The target was a YlxR domain-containing protein from Chloroflexota.

Target sequence: MAKKQGHRPKHVPQRTCIVCRQKTDKRRLTRIVRTPEQQVVVDKTGKQNGRGAYVCDQPACWQKISSQPSILNQALKTTVSSENLAEIAIQAPVTAVAEQNELGHG

Starting nanobody, numbered sequentially rather than by an antibody scheme: QVQLVESGGGLVQAGGSLRLSCAVSGRYFSRLSVGWFRQAPGKEREFVAGILAGDGSTYVADSAKGRFTISRDNAKNSVYLQMDSLKPEDTALYYCAAAPPLFLETLPNGGLYHYWGQGTQVTVSS

Backbone model:
């Protein structure tokens, strides 16, 4: 029998940000993964194999991971080079960086 | 992957103005903090001005405050350094550089910038 609801409750998995330690909706988090090949990359699809860590979309959290390599090093049990860290940090979600254009009033 | 190309340098008389441009290739422009640095012959490279990724807050070195303005045009993936009231001591090779998001207080730290342009010469004659 088809459901007649205009919407239904959604169960959204939650994950903990490695920086601020808050649990939040997984859709608000970015997964960073150490692959079996020992590459540390941003995992935009959530499908890459490897040890993962999550960072929320707060600007302060992304600024900390870019300036404090120990955060990712400990979460991923590896050593992330400064070049690799820069490549990860520039892939921060738009909400973790200011909007591309300032909004005036609408 | 990120490439920076400076332009707008040249010869100008003291008191004049120049506008330097830094074109940033790649899809990550909005996520980059950008700084201008300069190096005169025989001197250490020094920070001139920078603009944060995100909110676009700026920081201008004391030697340039009131004379230089940094701005960003997201539609053109470009950062500009407007240099007014130029002095002979502003003569230098000017570099634009980019980093992942920084804090305002870390903008002057050249060691945090991963991407560098090749530089554009500014020469101010008396």
């Amino acid at each position: 029998m088809a459901k007649k609801q205009g919407h239904r409750p959604k169960h959204v998995p939650q994950r903990t940000c490695i920086v601020c330690r808050q649990k939040t909706d997984k859709r608000r988090l970015t997964r960073i993964v150490r692959t079996p090949e020992q590459q540390v990359v941003v995992d935009k699809t959530g499908k890459q194999n490897g040890r993962g860590a999550y960072v929320c979309d707060q600007p302060a959290c992304w600024q900390k991971i870019s300036s404090q390599p120990s955060i990712l090093n400990q979460a991923l049990k590896t050593t992330v080079s400064s070049e690799n860290l820069a490549e990860i940090a520039i892939q921060a979600p738009v909400t973790a960086v200011a909007e591309q254009n300032e909004l005036g009033h609408g | 992957q990120v490439q920076l190309v400076e332009s707008g340098g040249g010869l100008v008389q003291a008191g004049g103005s120049l506008r330097l441009s830094c074109a940033v290739s790649g899809r990550y422009f909005s996520r980059l903090s950008v700084g201008w640095f300069r190096q005169a012959p025989g001197k250490e490279r020094e920070f001139v001005a920078g603009i944060l990724a995100g909110d676009g807050s700026t920081y201008v070195a004391d030697s340039a405050k009131g004379r230089f303005t940094i701005s960003r045009d997201n539609a053109k993936n470009s950062v500009y350094l407007q240099m007014d009231s130029l002095k002979p001591e502003d003569t230098a090779l000017y570099y634009c550089a980019a980093a992942p998001p920084l804090f305002l207080e870390t903008l002057p730290n050249g060691g945090l910038y991963h991407y560098w342009g090749q530089g554009t010469q500014v020469t101010v004659s008396s």

All structures and changes in binding described here were computed by a predictive model, not measured in the laboratory.

The first mutant of the nanobody carried methionine in place of Arg31 (CDR1), glycine in place of Asp55 (CDR2) and lysine in place of Pro101 (CDR3). It ranked lower than the starting design, which remained the parent, the best design so far. Neither could be placed on the target with confidence, so no contact explained the difference.

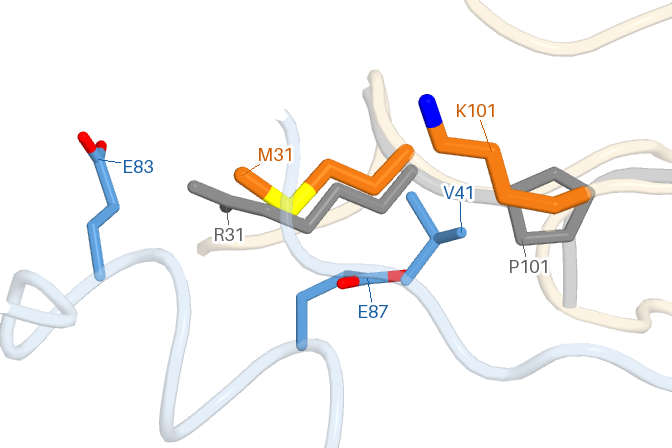
Methionine in place of Arg31 and lysine in place of Pro101, with target Val41, Glu83 and Glu87; in close-ups, old side chains are gray, new ones orange and target residues blue. In every panel, a dashed line is a polar contact in that particular model; the discussion ignores those that don't recur across predictions.

With serine in place of Asp55 as the only mutation, the modelled interface improved, and this mutant became the parent. A credible pose emerged, with Ser55 resting against the target's Asn101. A small polar side chain is a plausible neighbor for an amide, although the uncertain starting pose left the cause of the gain unclear.

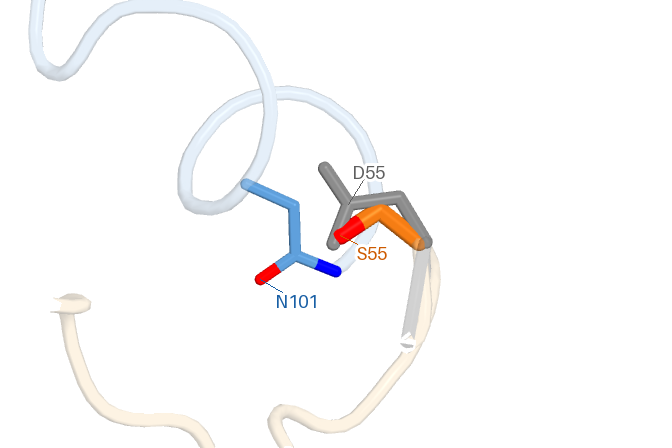
Serine in place of Asp55, with target Asn101.

Phenylalanine in place of Tyr28 (CDR1), threonine in place of Ser55 and leucine in place of Tyr115 (CDR3) together brought a large predicted loss. In the parent, Tyr28 lay against target Ile90 and Gln91, Ser55 against Asn101, and Tyr115 against Ala86. The mutant had no reliable pose. Three contacting side chains had changed at once, so none could be blamed individually.

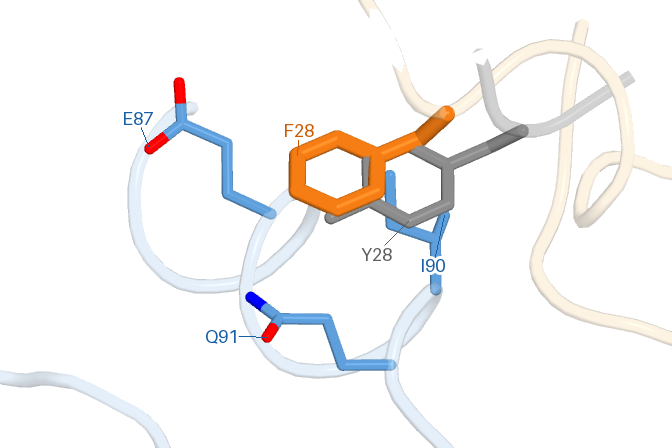
Phenylalanine in place of Tyr28, with target Glu87, Ile90 and Gln91.

Serine in place of Leu102, in CDR3, left the ranking essentially unchanged and was not retained. Both residues formed a hydrogen bond to the target's Gln100 through their backbone. Such a bond needs no particular side chain, and the leucine apparently added little in this pose.

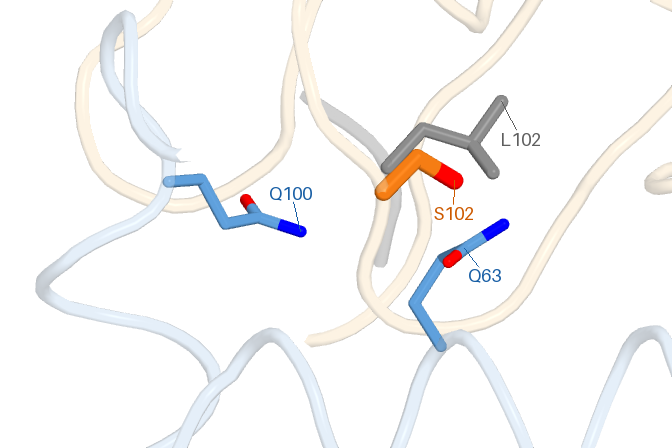
Serine in place of Leu102, with target Gln63 and Gln100.

A mutant with lysine in place of Ala53, in CDR2, was predicted to bind worse. The alanine's backbone had been hydrogen-bonded to target Asn101, whereas the mutant could not be positioned with confidence. A long, charged side chain may have been hard to accommodate where the backbone approached the target so closely.

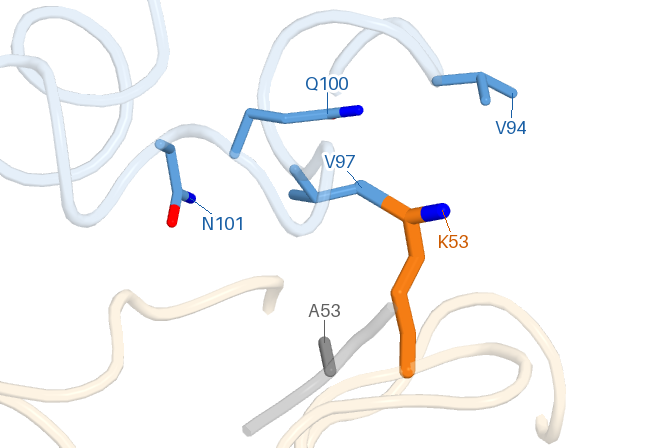
Lysine in place of Ala53, with target Val94, Val97, Gln100 and Asn101.

Serine in place of Pro100, in CDR3, produced a predicted gain and was carried forward. The proline had rested on target Ser66 and Ala89; the serine lay against Ala86 and formed a hydrogen bond to its backbone. The pose shifted as well. The nanobody's Arg31 gained a hydrogen bond to the backbone of target Ile90, Pro101 settled against Ile90, and Leu102 met Trp62, while Phe103 left target Pro59, Ala60 and Gln100. Unlike proline, serine can donate hydrogen bonds and leaves the backbone flexible, which may have let the loop reseat.

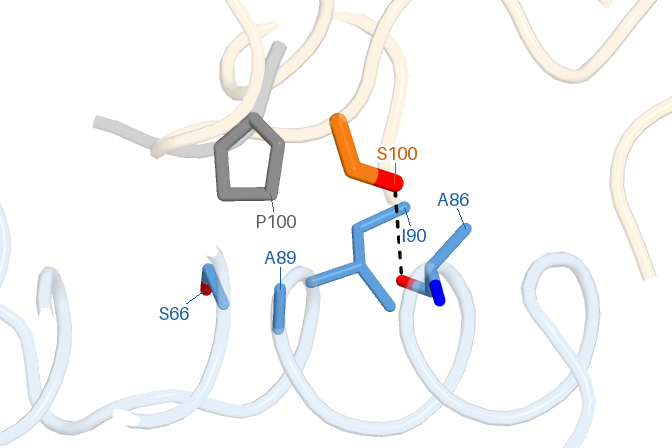
Serine in place of Pro100, with target Ser66, Ala86, Ala89 and Ile90.

With valine in place of the neighboring Pro101, the modelled interface deteriorated sharply. The proline had been in contact with the target's hydrophobic Ile90 and Val97, and the mutant lacked a dependable pose. Valine is also nonpolar, so this particular pose probably relied on the shape or rigidity of the ring.

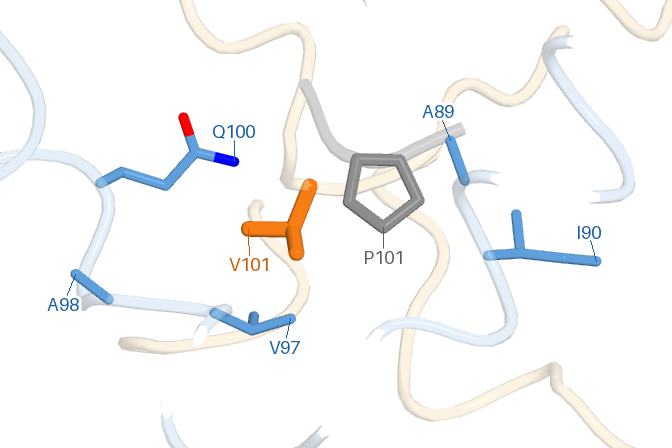
Valine in place of Pro101, with target Ala89, Ile90 and Val97.

Arginine in place of Tyr28, valine in place of Ser30 (CDR1) and lysine in place of Gly54 (CDR2) ranked level with the parent, which was kept. Arg28 preserved the tyrosine's contacts with target Ile90 and Gln91 and added a hydrogen bond to Gln91, but came close to the like-charged target Lys44. Position 30 made no lasting contact in either form. Gly54 had grazed target Asn101, and Lys54 merely brushed Val97 and Ala98. The pose moved, bringing the nanobody's Tyr115 onto Ile90. Favorable and unfavorable changes may have cancelled.

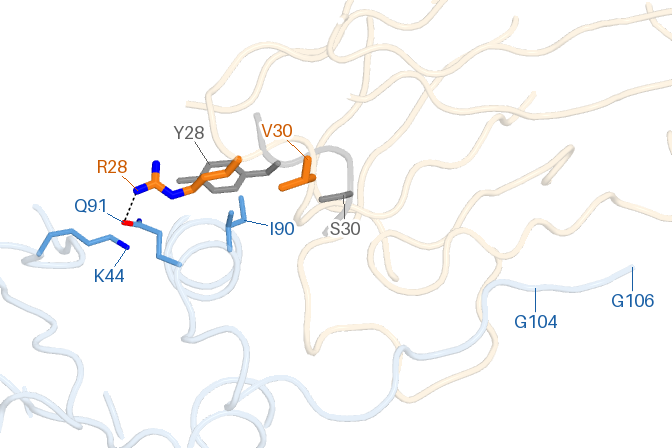
Arginine in place of Tyr28 and valine in place of Ser30, with target Lys44, Ile90 and Gln91.

Leucine in place of Pro101 made the nanobody less likely to bind, by the model. As with valine, the defined pose in which proline met target Ile90 and Val97 was lost, again suggesting that hydrophobicity alone could not replace the ring in this parent.

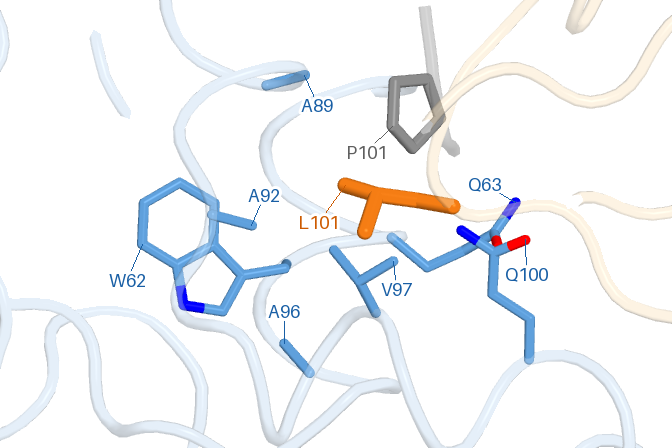
Leucine in place of Pro101, with target Trp62, Ala89 and Val97.

The mutant with phenylalanine in place of Leu102 was predicted to bind better and became the parent. By this stage the leucine lay against target Trp62, its backbone hydrogen-bonded to Gln63. Phenylalanine kept both interactions and also packed against Pro59, Gln63, Ala92, Ala96, Val97 and Gln100, while the nanobody's Arg31 gained contact with Val97. The broad aromatic ring appeared to fill a largely nonpolar hollow that leucine had only partly occupied.

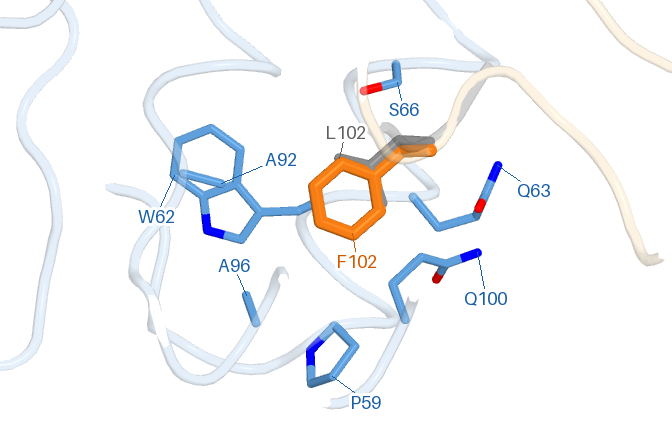
Phenylalanine in place of Leu102, with target Pro59, Trp62, Gln63, Ala92 and Ala96.

Restoring aspartate in place of Ser55 made no appreciable difference to predicted binding, and serine was kept. Ser55 now only skimmed target Asn101, and aspartate had no persistent partner, although the nanobody's Phe102 lost touch with target Pro59. Position 55 seemed to matter little in this pose, despite its earlier effect.

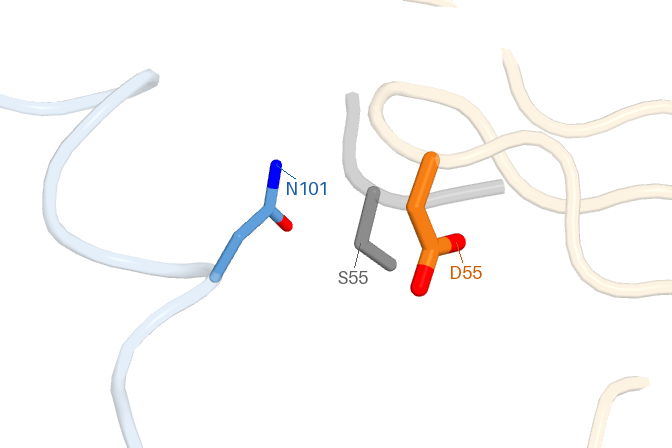
Aspartate in place of Ser55, with target Asn101.

Combining lysine in place of Leu52 (CDR2), aspartate in place of Ser55 and leucine in place of Thr106 (CDR3) gave a predicted loss. None of the new residues engaged the target consistently, and of the old ones only Ser55 had lightly touched it. The losses lay elsewhere: the nanobody's Pro101 left target Val97, Phe102 left Pro59, and His114 lost its hydrogen bond to Ser82.

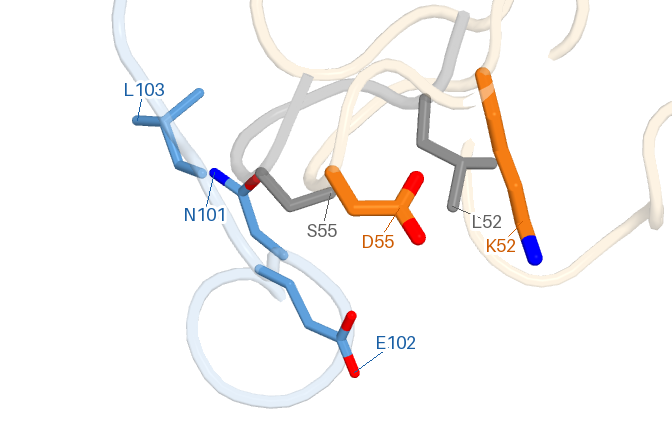
Lysine in place of Leu52 and aspartate in place of Ser55, with target Asn101, Glu102 and Leu103.

On its own, lysine in place of Leu52 also ranked lower. Neither side chain held a stable contact, yet the nanobody's Phe102 again parted from target Pro59, and His114 lost its bond to Ser82. The lysine had found no partner and presumably disturbed the interface indirectly.

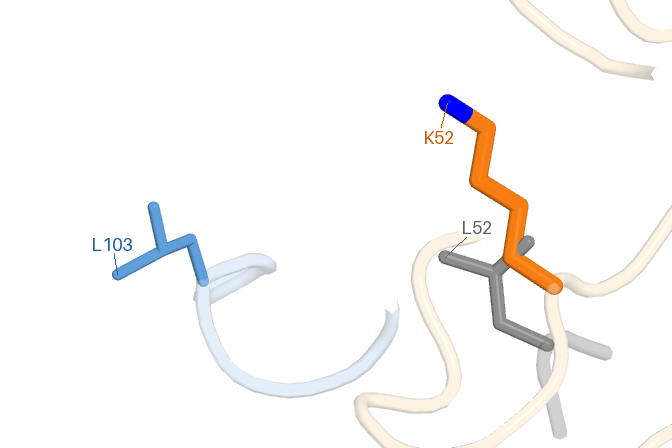
Lysine in place of Leu52, with target Leu103.

Leucine in place of Thr106, tested alone, was likewise predicted to bind worse. Position 106 had no steady partner before or after, but the nanobody's Phe102 lost both its contact with target Pro59 and its backbone bond to Gln63, and Phe103 left Leu85. The mutation may have altered how CDR3 presented these rings.

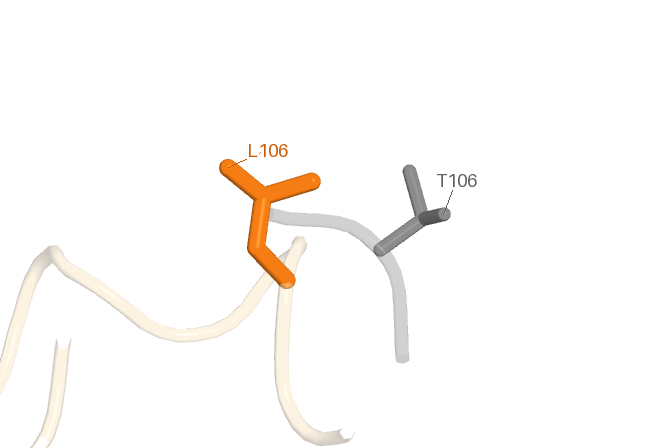
Leucine in place of Thr106, with no target residue near enough to draw.

Glycine in place of Ala99, in CDR3, ranked far below the parent and left the pose uncertain. The alanine had made no sustained contact with the target, so direct interactions did not explain the result. Glycine's greater backbone freedom may have loosened the loop.

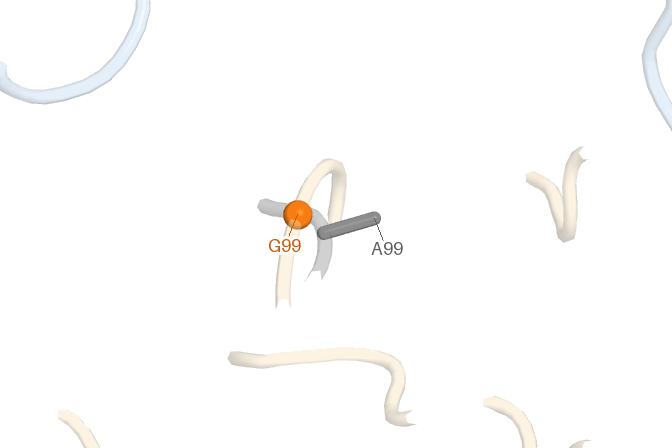
Glycine in place of Ala99, with no target residue near enough to draw.

When lysine in place of Leu52, valine in place of Pro101 and leucine in place of Thr106 were introduced together, the modelled interface improved, and all three were retained. The pose shifted, giving partners to previously idle positions. Lys52 formed a hydrogen bond to the backbone of target Val97 and lay against Glu99, while Leu106 rested on Gln63. Val101 only grazed Gln63, giving up the proline's contacts with Ile90 and Val97. The nanobody's Ser55 and Ser57 both gained hydrogen bonds to Glu99, whereas Arg31 no longer packed against Ile90 or Val97, and Ser100 lost its bond to Ala86.

Each of these mutations had ranked lower alone, valine in an earlier parent, so none could take sole credit. Removing the proline may have allowed a rearrangement in which the lysine and leucine became useful.

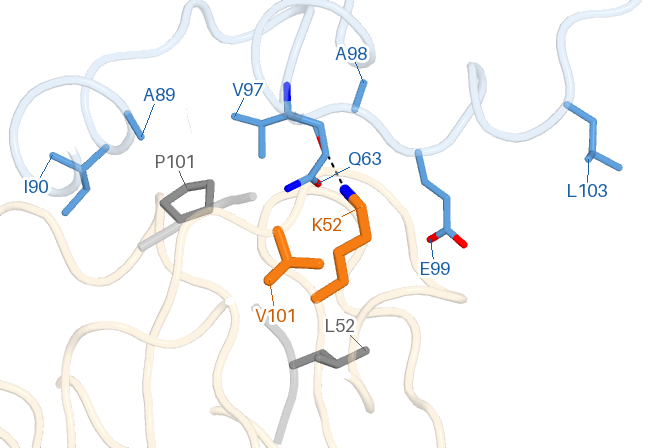
Lysine in place of Leu52 and valine in place of Pro101, with target Gln63, Ile90, Val97 and Glu99.

This mutant was the best overall and ranked far above the starting design, although its predicted interface was only moderately confident. It carried Lys52, Ser55, Ser100, Val101, Phe102 and Leu106.

Final sequence: QVQLVESGGGLVQAGGSLRLSCAVSGRYFSRLSVGWFRQAPGKEREFVAGIKAGSGSTYVADSAKGRFTISRDNAKNSVYLQMDSLKPEDTALYYCAAASVFFLELLPNGGLYHYWGQGTQVTVSS

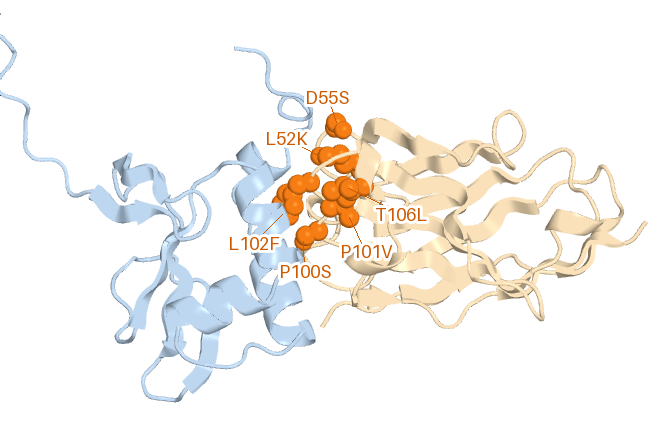
The final complex, with the target pale blue, the nanobody pale orange and side chains differing from the start as orange spheres.

Against this largely helical site, the predictions favored an aromatic residue at nanobody position 102, filling the hollow lined by target Pro59, Trp62, Gln63, Ala92, Ala96 and Val97. Beside it, Phe103 covered target Pro59, Ala60, Gln63 and Glu102, and Leu106 and Leu112 rested on Gln63 and Ser67, respectively. Target Ile90 was met by the nonpolar surfaces of the nanobody's Tyr28 and Leu32, and Ala86 by His114 and Tyr115.

Hydrogen-bond donors suited the surrounding positions: serine at 100 for the backbone of target Ala89 and Ile90, arginine at 31 for that of Ile90 and Ala92, lysine at 52 for that of Val97, and serines at 55 and 57 for Glu99. The predictions disfavored glycine at nanobody position 99, lysine at 53, and changing Tyr28, Ser55 and Tyr115 at once. They also argued against replacing Leu52, Pro101 or Thr106 in isolation, since lysine, valine and leucine at these positions were favored only in combination.